# A nanobody against an Agromyces head-tail adaptor

Our target is a head-tail adaptor protein from Agromyces, or possibly one domain of it.

Here is its sequence: MGTNRRYPDRADERADEIRLEQAKLGSPVSLTTAEVRRTGHGAEAREPIPVNASVRYRFVYEEPRTVEGEAMAWTRGAVLVKYLDPVTNQDQFVWVYANAVTRRTQP

And here is the starting nanobody: QWQLVESGGGLVQAGGSLRLSCTASGFTDPPYLMGWYRQTAGNEREWVAFILEGLGPFYADSVKGRFTISRDNAKNTVYLQMNSLKPEDTAVYYCAAARDGTALNSWGQGTPVTVSS

A model of the two together, with the target as the first chain:
């Protein structure tokens, strides 16, 4: 059971702004659930782990971007990365293959 | 594209509780990832919590132990139970969602929460 009422223009306006930014500058690609499952069982990080990750962006034919982020969870072959997306200036969450991730050096 | 409908915001005294809801509706696949962000005047949106299929929930440090995110997949609805509220939790709370294989690209209009001391 949903509502019959369209939400206010401000909600539509913000969603449109994000879509336009991503259409022009690209949106990050995440592995699908099926792809992640093929890499093993998941485990969650007790504390987020600083990483660099190579993240692909769709709709712009550019090489993957290296981002600074945190590993939130992983399987044997995939990592869930949280990072501040420079395109939208919002935290994003993407799955990438483990070979696209390196742990950052921390004290 | 989903339409995200938030509800449950309001005015509450410090130490009190509120429960936010967000329902995703549409004719496309259900959301893979759903979560909450918040924004105070003049600041960037701050991640609060998210939950995804088979993993989570995950929380920002500022809300761990006080906030609980949960999901009803049958209703495509995510909830944020906010307990032990502090004046610092005053913000507009936004629901966000992503399809399987994508990043967050859908946002609700926001529901304001005011915590008075």
């Amino acid at each position: 059971m949903g509502t019959n009422r369209r939400y206010p223009d401000r909600a539509d306006e913000r969603a449109d702004e994000i879509r336009l930014e991503q259409a022009k500058l690209g949106s990050p690609v995440s592995l699908t659930t099926a792809e992640v499952r093929r890499t093993g069982h998941g485990a969650e990080a007790r504390e987020p782990i600083p990483v660099n990750a190579s993240v692909r962006y769709r709709f712009v034919y550019e090489e993957p971007r290296t981002v600074e982020g945190e590993a939130m969870a992983w399987t044997r072959g995939a990592v869930l990365v949280k990072y501040l997306d420079p395109v939208t200036n919002q935290d994003q969450f993407v799955w990438v293959y483990a070979n696209a991730v390196t742990r950052r050096t921390q004290p | 594209q989903w339409q995200l409908v938030e509800s449950g915001g309001g005015l509450v005294q410090a130490g009190g509780s509120l429960r936010l809801s967000c329902t995703a509706s549409g004719f496309t696949d259900p959301p893979y990832l759903m979560g909450w962000y918040r924004q105070t005047a003049g600041n960037e949106r701050e991640w609060v919590a998210f939950i995804l299929e088979g993993l989570g929930p995950f929380y920002a440090d500022s809300v761990k132990g006080r906030f609980t995110i949960s999901r009803d997949n049958a209703k495509n609805t995510v909830y944020l139970q906010m307990n032990s509220l502090k004046p610092e939790d005053t913000a507009v709370y936004y629901c966000a969602a992503a399809r399987d294989g994508t990043a967050l690209n859908s946002w609700g209009q926001g529901t304001p929460v005011t915590v008075s001391s």

The site centres on target strands carrying Met72, Ala73, Leu80 and the run from Asn89 to Trp95. Loops contribute Ser27 to Thr32 and Gly42 to Glu44. The nanobody meets this surface with its framework and its binding loops, CDR1, CDR2 and CDR3. Numbering is sequential along each chain and follows no antibody scheme.

Every structure and binding outcome here is computed, and nothing is measured. Each trial edits the best nanobody so far, which we call the parent, and edits carry forward only when the variant ranks higher.

## CDR2 and the target's Glu44 loop

Trial 1 changes leucine 55 to phenylalanine and phenylalanine 58 to leucine, and predicted binding is essentially unchanged. The new ring at 55 keeps target Glu44 and Trp95 and adds Gly42, Ala43 and Ala73, while Leu58 lets go of target Met72 and Ala73. A gain may be cancelling a loss. The parent stays.

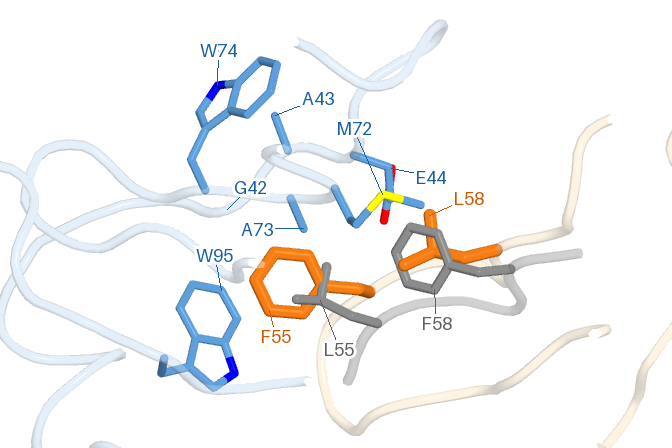
Leucine 55 to phenylalanine and phenylalanine 58 to leucine, with old side chains gray, new ones orange, and target residues including Glu44, Met72 and Trp95 blue. The close-ups each come from a single predicted structure, whose polar contacts are dashed; some don't hold up in repeat predictions, and the text doesn't count them.

In trial 2, phenylalanine 50 to tyrosine with leucine 55 to glutamine ranks lower. Position 50 loses target Leu80, position 55 loses target Glu44, and the framework's contacts around target Asn89 and Asp91 are disturbed. Both edits add polarity, which may suit these largely hydrophobic contacts poorly.

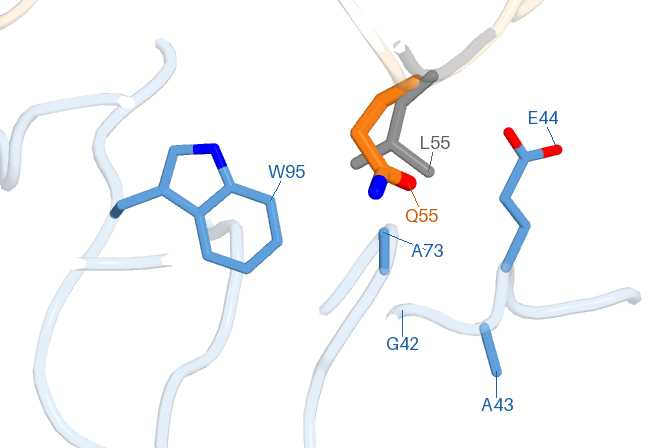
Leucine 55 to glutamine, beside target Glu44, Ala73 and Trp95.

## CDR3 and target Ser30

Trial 3, glycine 101 to asparagine plus leucine 104 to threonine, is predicted to impair binding severely. In the parent, the backbones at these positions hydrogen-bond to target Ser30 and Gln92, respectively. The variant cannot be placed reliably, so we can only suspect that the loop needs a shape that glycine permits.

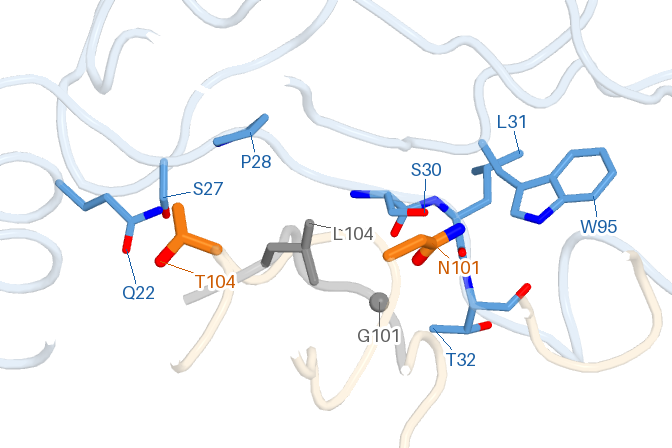
Glycine 101 to asparagine and leucine 104 to threonine, laid onto the parent's pose near target Pro28, Ser30 and Thr32.

## CDR2 and CDR1 around target Trp95

Trial 4 takes leucine 55 to valine and phenylalanine 58 to serine. Predicted binding is far weaker. The model settles on no dependable arrangement, but both side chains shrink, plausibly giving up the parent's packing against target Met72, Ala73 and Trp95.

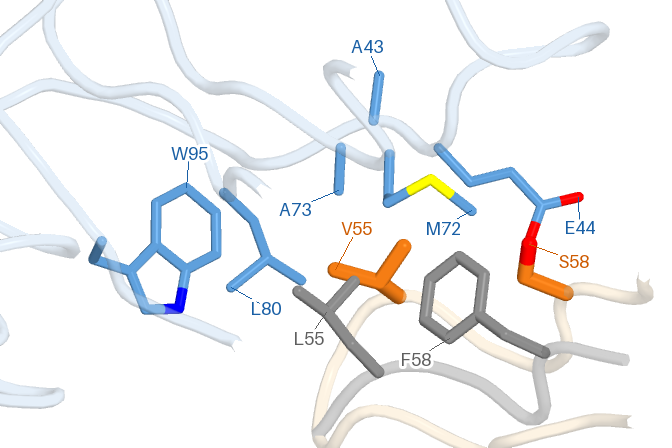
Leucine 55 to valine and phenylalanine 58 to serine, with target Glu44, Met72, Ala73 and Trp95.

Trial 5 pairs leucine 55 to phenylalanine with glycine 56 to serine, and is expected to enhance affinity. Phe55 adds target Gly42 and Ala73 to its partners, while Ser56 preserves the backbone hydrogen bond to target Glu44. Unlike in trial 1, the binder keeps Phe58, so broader aromatic packing is a reasonable explanation, although serine may contribute. This becomes the parent.

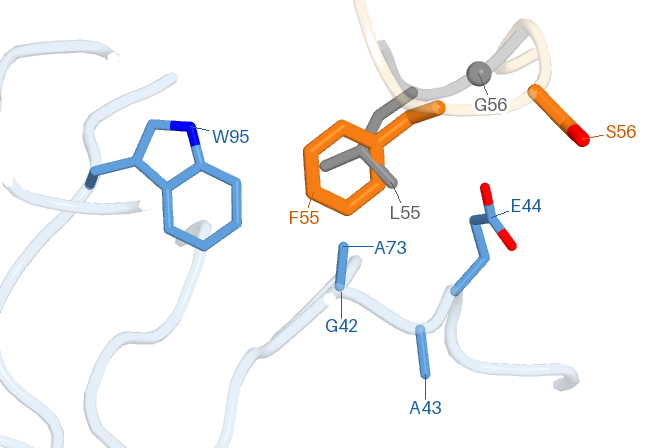
Leucine 55 to phenylalanine and glycine 56 to serine, beside target Gly42, Glu44, Ala73 and Trp95.

With tyrosine 32 to serine and leucine 33 to methionine, trial 6 ranks higher. CDR1 gives up its hydrogen bond to target Trp95, and the new residues only graze target Thr33 and Phe93. Meanwhile, binder Leu52 settles against target Trp95 and binder Phe55 reaches target Ala43, though framework Trp47 leaves target Met72. The benefit may therefore be indirect. We carry both edits forward.

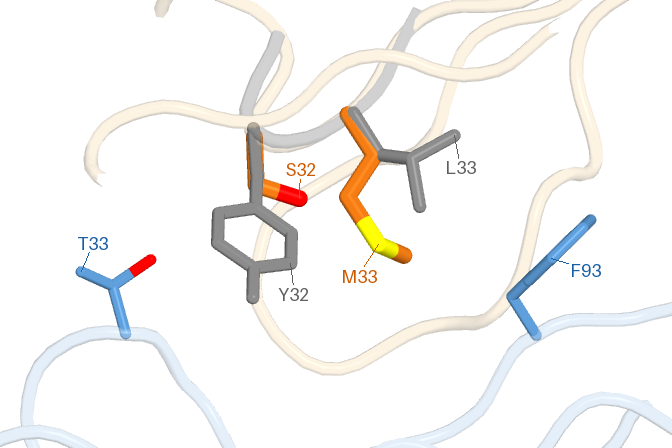
Tyrosine 32 to serine and leucine 33 to methionine near target Thr33 and Phe93, with the old binder laid onto the new pose.

## Along the target strand from Gln92 to Trp95

Trial 7 changes aspartate 29 to leucine and leucine 104 to isoleucine, leaving predicted binding about the same. Position 29 has no lasting contact either way. Ile104 keeps the backbone hydrogen bond to target Gln92 but leaves Phe93, suggesting that this packing is dispensable.

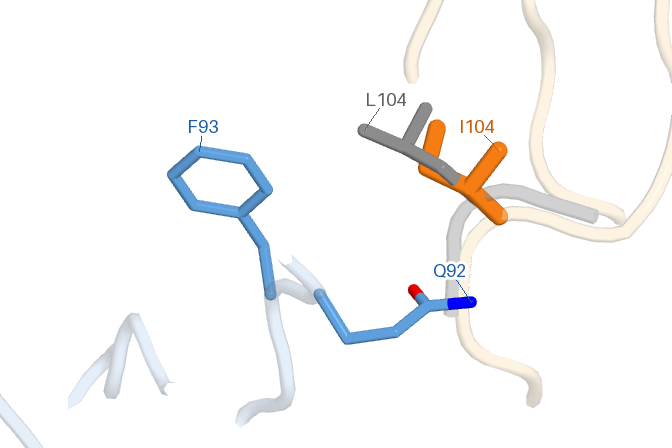
Leucine 104 to isoleucine, beside target Gln92 and Phe93.

Trial 8, phenylalanine 55 to tyrosine with leucine 104 to glutamate, ranks level with the parent. Tyrosine preserves most of the ring's packing. Glu104 trades target Gln92 and Phe93 for Ser27, while binder Thr102 gains a hydrogen bond to the backbone of target Pro28. This stretch of CDR3 seems able to sit in more than one way.

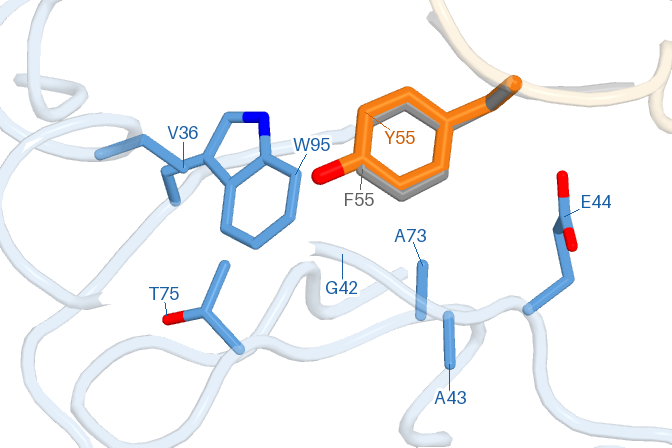
Phenylalanine 55 to tyrosine, among target Gly42, Glu44, Ala73 and Trp95.

In trial 9, leucine 52 to valine and glycine 101 to leucine are expected to reduce affinity. The shorter Val52 only brushes target Trp95, and Leu101 loses glycine's backbone hydrogen bonds to target Ser30 and Arg58. The nanobody shifts, and a new salt bridge from its Glu53 to target Arg37 apparently cannot compensate. Either edit could be responsible.

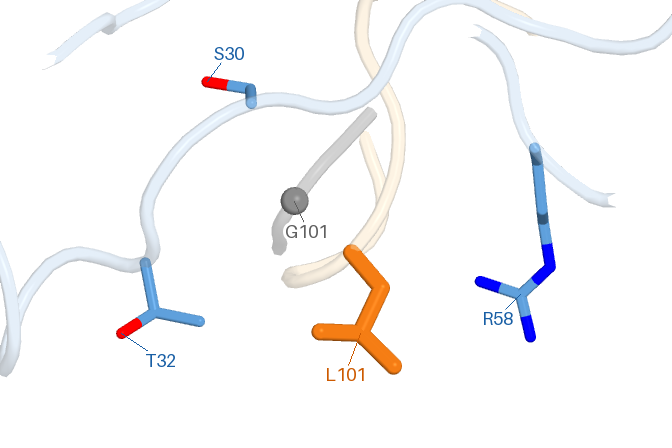
Glycine 101 to leucine near target Ser30, Thr32 and Arg58, with the old binder laid onto the new pose.

## The target's Met72 patch and the rim of the site

Trial 10 makes phenylalanine 58 to isoleucine and serine 106 to valine its edits, and predicted binding is reduced. Ile58 retains target Glu44 but loses Met72 and Leu80. Position 106 has no stable contact before or after, so the likelier cause is the loss of a broad ring over that hydrophobic patch.

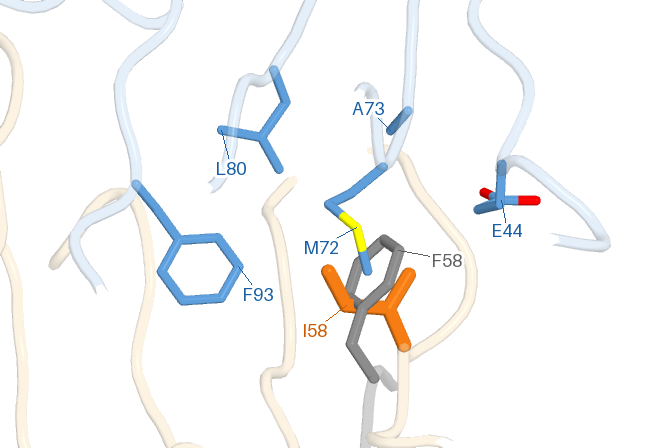
Phenylalanine 58 to isoleucine, beside target Glu44, Met72 and Leu80.

Methionine 33 to threonine and serine 106 to leucine, in trial 11, make no appreciable difference to predicted binding. A faint contact with target Phe93 disappears, and Leu106 skims target Leu20 and Ala23. Binder Trp2 and Asn105 also pick up contacts there, but this outlying surface seems to offer little.

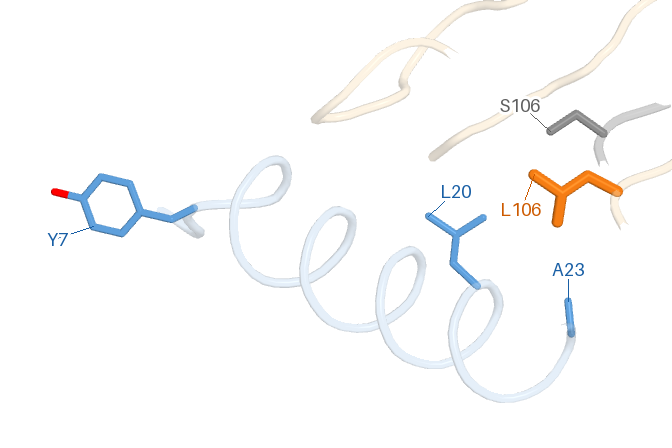
Serine 106 to leucine, near target Tyr7, Leu20 and Ala23.

Trial 12 changes glycine 54 to histidine and threonine 102 to glutamine. Predicted binding holds steady. His54 lies against target Arg37 and hydrogen-bonds to it, while Gln102 stays as loosely engaged as threonine. An exposed hydrogen bond may merely repay the cost of displacing water.

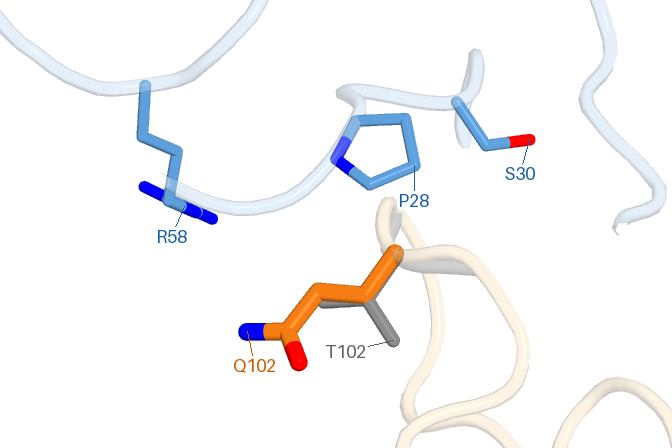
Threonine 102 to glutamine, near target Pro28, Ser30 and Arg58.

Trial 13 combines phenylalanine 58 to arginine with asparagine 105 to phenylalanine, and ranks far lower. Arg58 forms a salt bridge with target Glu44 but abandons Met72 and Leu80. Phe105 finds target Phe93, while binder Leu104 loses its backbone bond to target Gln92. The charge pair seems a poor substitute for hydrophobic packing, though the CDR3 edit may share the cost.

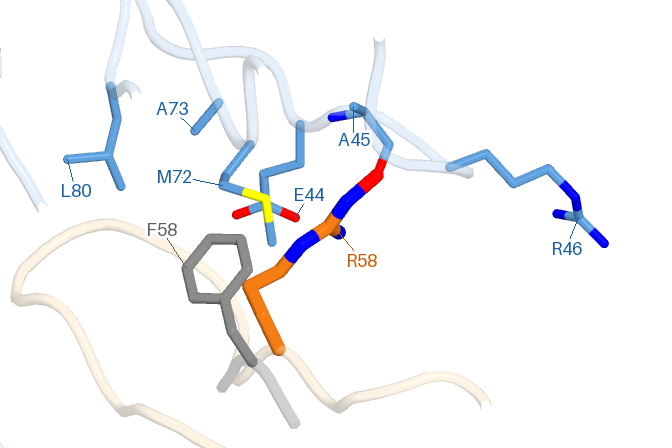
Phenylalanine 58 to arginine, with target Glu44, Ala45, Met72 and Leu80.

## CDR3 along target Ser27 to Thr33

In trial 14, alanine 103 to tyrosine and leucine 104 to tyrosine weaken predicted binding. Tyr103 keeps target Pro28 and adds Ser27, but Tyr104 loses hold of target Gln92 and Phe93. Neighbouring rings may be too bulky for this part of the loop.

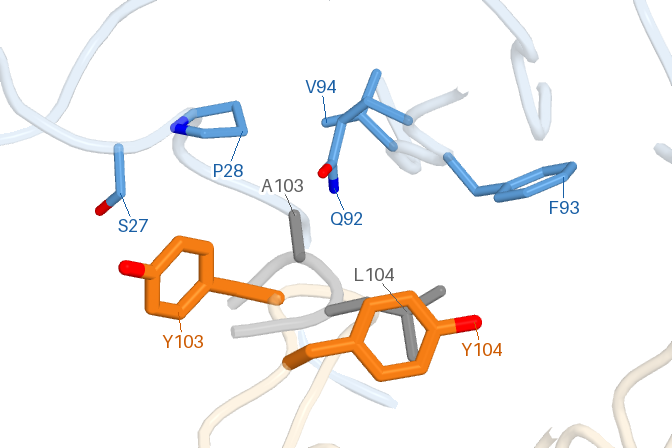
Alanine 103 to tyrosine and leucine 104 to tyrosine, near target Ser27, Pro28, Gln92 and Phe93.

Trial 15, proline 31 to isoleucine with leucine 104 to isoleucine, ranks alongside the parent. Position 31 makes no persistent contact in either form. As in trial 7, Ile104 keeps the backbone bond to target Gln92 and gives up Phe93 at no evident cost.

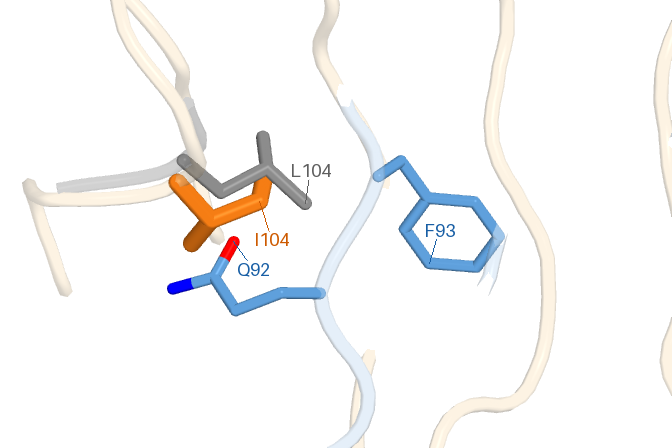
Leucine 104 to isoleucine, with target Gln92 and Phe93.

Trial 16 takes glycine 101 to asparagine and asparagine 105 to tyrosine, and is predicted to impair binding. Asn101 rests on target Thr32 but loses the backbone bonds to Ser30 and Arg58. Tyr105 adds hydrogen bonds to target Gln92 and Phe93, apparently without making up the difference. Glycine adopts backbone angles that other residues resist, which could also explain trials 3 and 9.

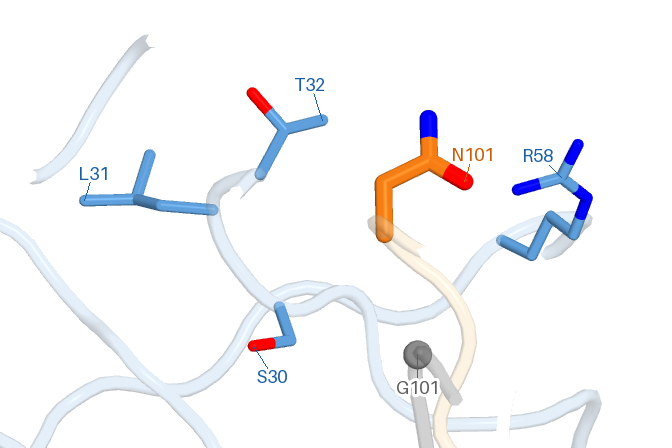
Glycine 101 to asparagine, beside target Ser30, Thr32 and Arg58.

For trial 17, serine 56 to asparagine and aspartate 100 to tyrosine, predicted binding is weaker. Asn56 keeps the backbone bond to target Glu44. Tyr100, however, moves to target Leu20, surrendering aspartate's hydrogen bonds to target Thr33, and binder Gly101 loses target Ser30. The small carboxylate probably helps pin this loop in place.

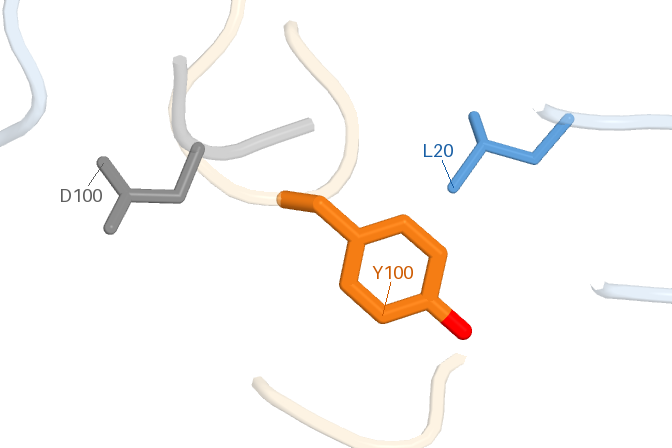
Aspartate 100 to tyrosine near target Leu20, with the old binder laid onto the new pose.

## The surface around target Trp95 and Ala73

Trial 18 changes leucine 52 to tyrosine and threonine 102 to glutamate. Predicted binding is improved. The nanobody shifts, yet Tyr52 still lies on target Trp95, and Glu102 only grazes target Pro28, Ser30 and Arg58. Ring-on-ring packing or attraction to that arginine could help, but the contacts do not settle it. Both edits join the parent.

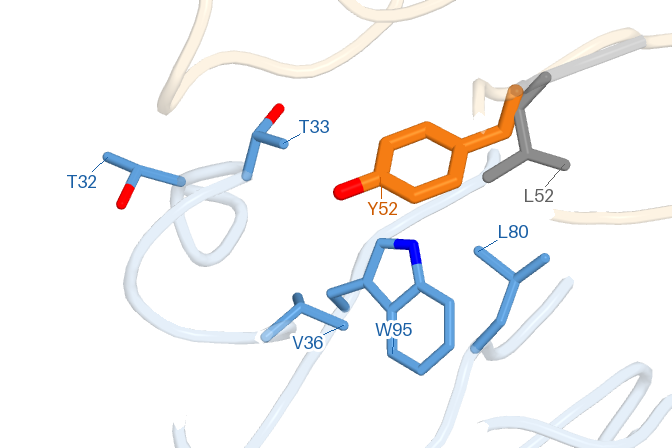
Leucine 52 to tyrosine, with target Thr33, Val36, Leu80 and Trp95.

Trial 19, serine 32 to methionine with phenylalanine 55 to arginine, is expected to reduce affinity sharply. Met32 gains packing against target Thr33. Arg55 makes a salt bridge with target Glu44 but forfeits the ring's contacts with Gly42, Ala43, Ala73 and Trp95. As at position 58, charge seems unable to replace aromatic packing.

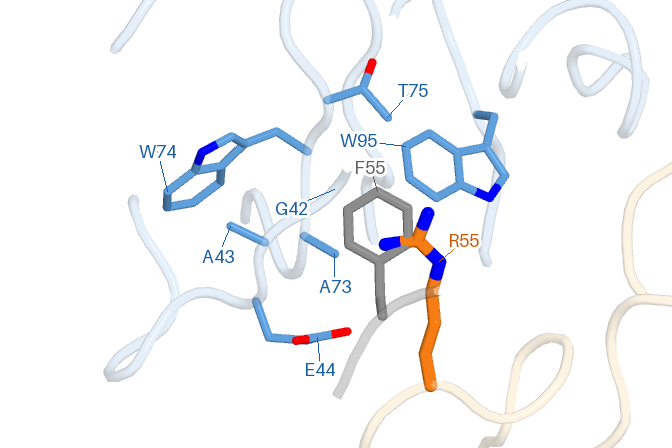
Phenylalanine 55 to arginine, among target Gly42, Ala43, Glu44, Ala73 and Trp95.

## The whole interface

The best design comes from trial 18 and ranks far higher than the start. It carries Phe55 and Ser56 from trial 5, Ser32 and Met33 from trial 6, and Tyr52 and Glu102 from trial 18.

Here is its sequence: QWQLVESGGGLVQAGGSLRLSCTASGFTDPPSMMGWYRQTAGNEREWVAFIYEGFSPFYADSVKGRFTISRDNAKNTVYLQMNSLKPEDTAVYYCAAARDGEALNSWGQGTPVTVSS

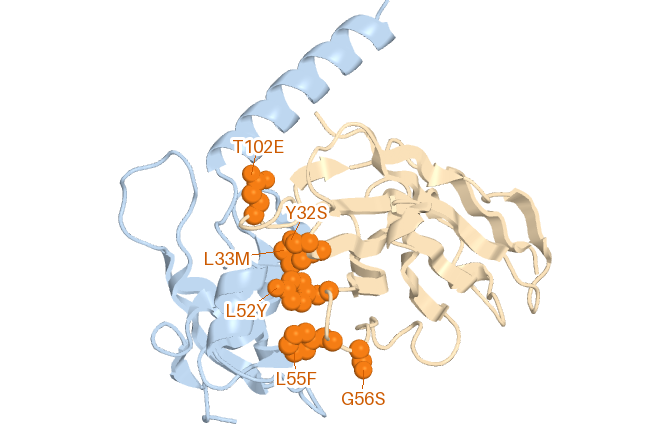
The final complex, with the target pale blue, the binder pale orange, and side chains that differ from the start as orange spheres.

So what does this target want? The final interface is modelled with confidence, but the edits come in pairs, so preferences at single positions remain inferences.

In CDR2, the predictions favor aromatic side chains: phenylalanine at 50 on target Leu80 and Phe93, tyrosine at 52 on target Trp95, phenylalanine or tyrosine at 55 between the target's Glu44 loop and Trp95, and phenylalanine at 58 over target Met72 and Leu80. The binder's framework residues Tyr37, Glu44, Arg45 and Trp47, never edited, hold the target strand from Asn89 to Phe93.

In CDR3, they favor small residues that make hydrogen bonds: aspartate at 100 against target Thr33, and glycine at 101, backbone to backbone with target Ser30. Position 104 is more forgiving, accepting isoleucine or glutamate.

The predictions argue against adding a side chain at 101, placing bulky rings at 100 or at both 103 and 104, and exchanging the rings at 55 and 58 for small or charged residues, even when a salt bridge to target Glu44 is on offer.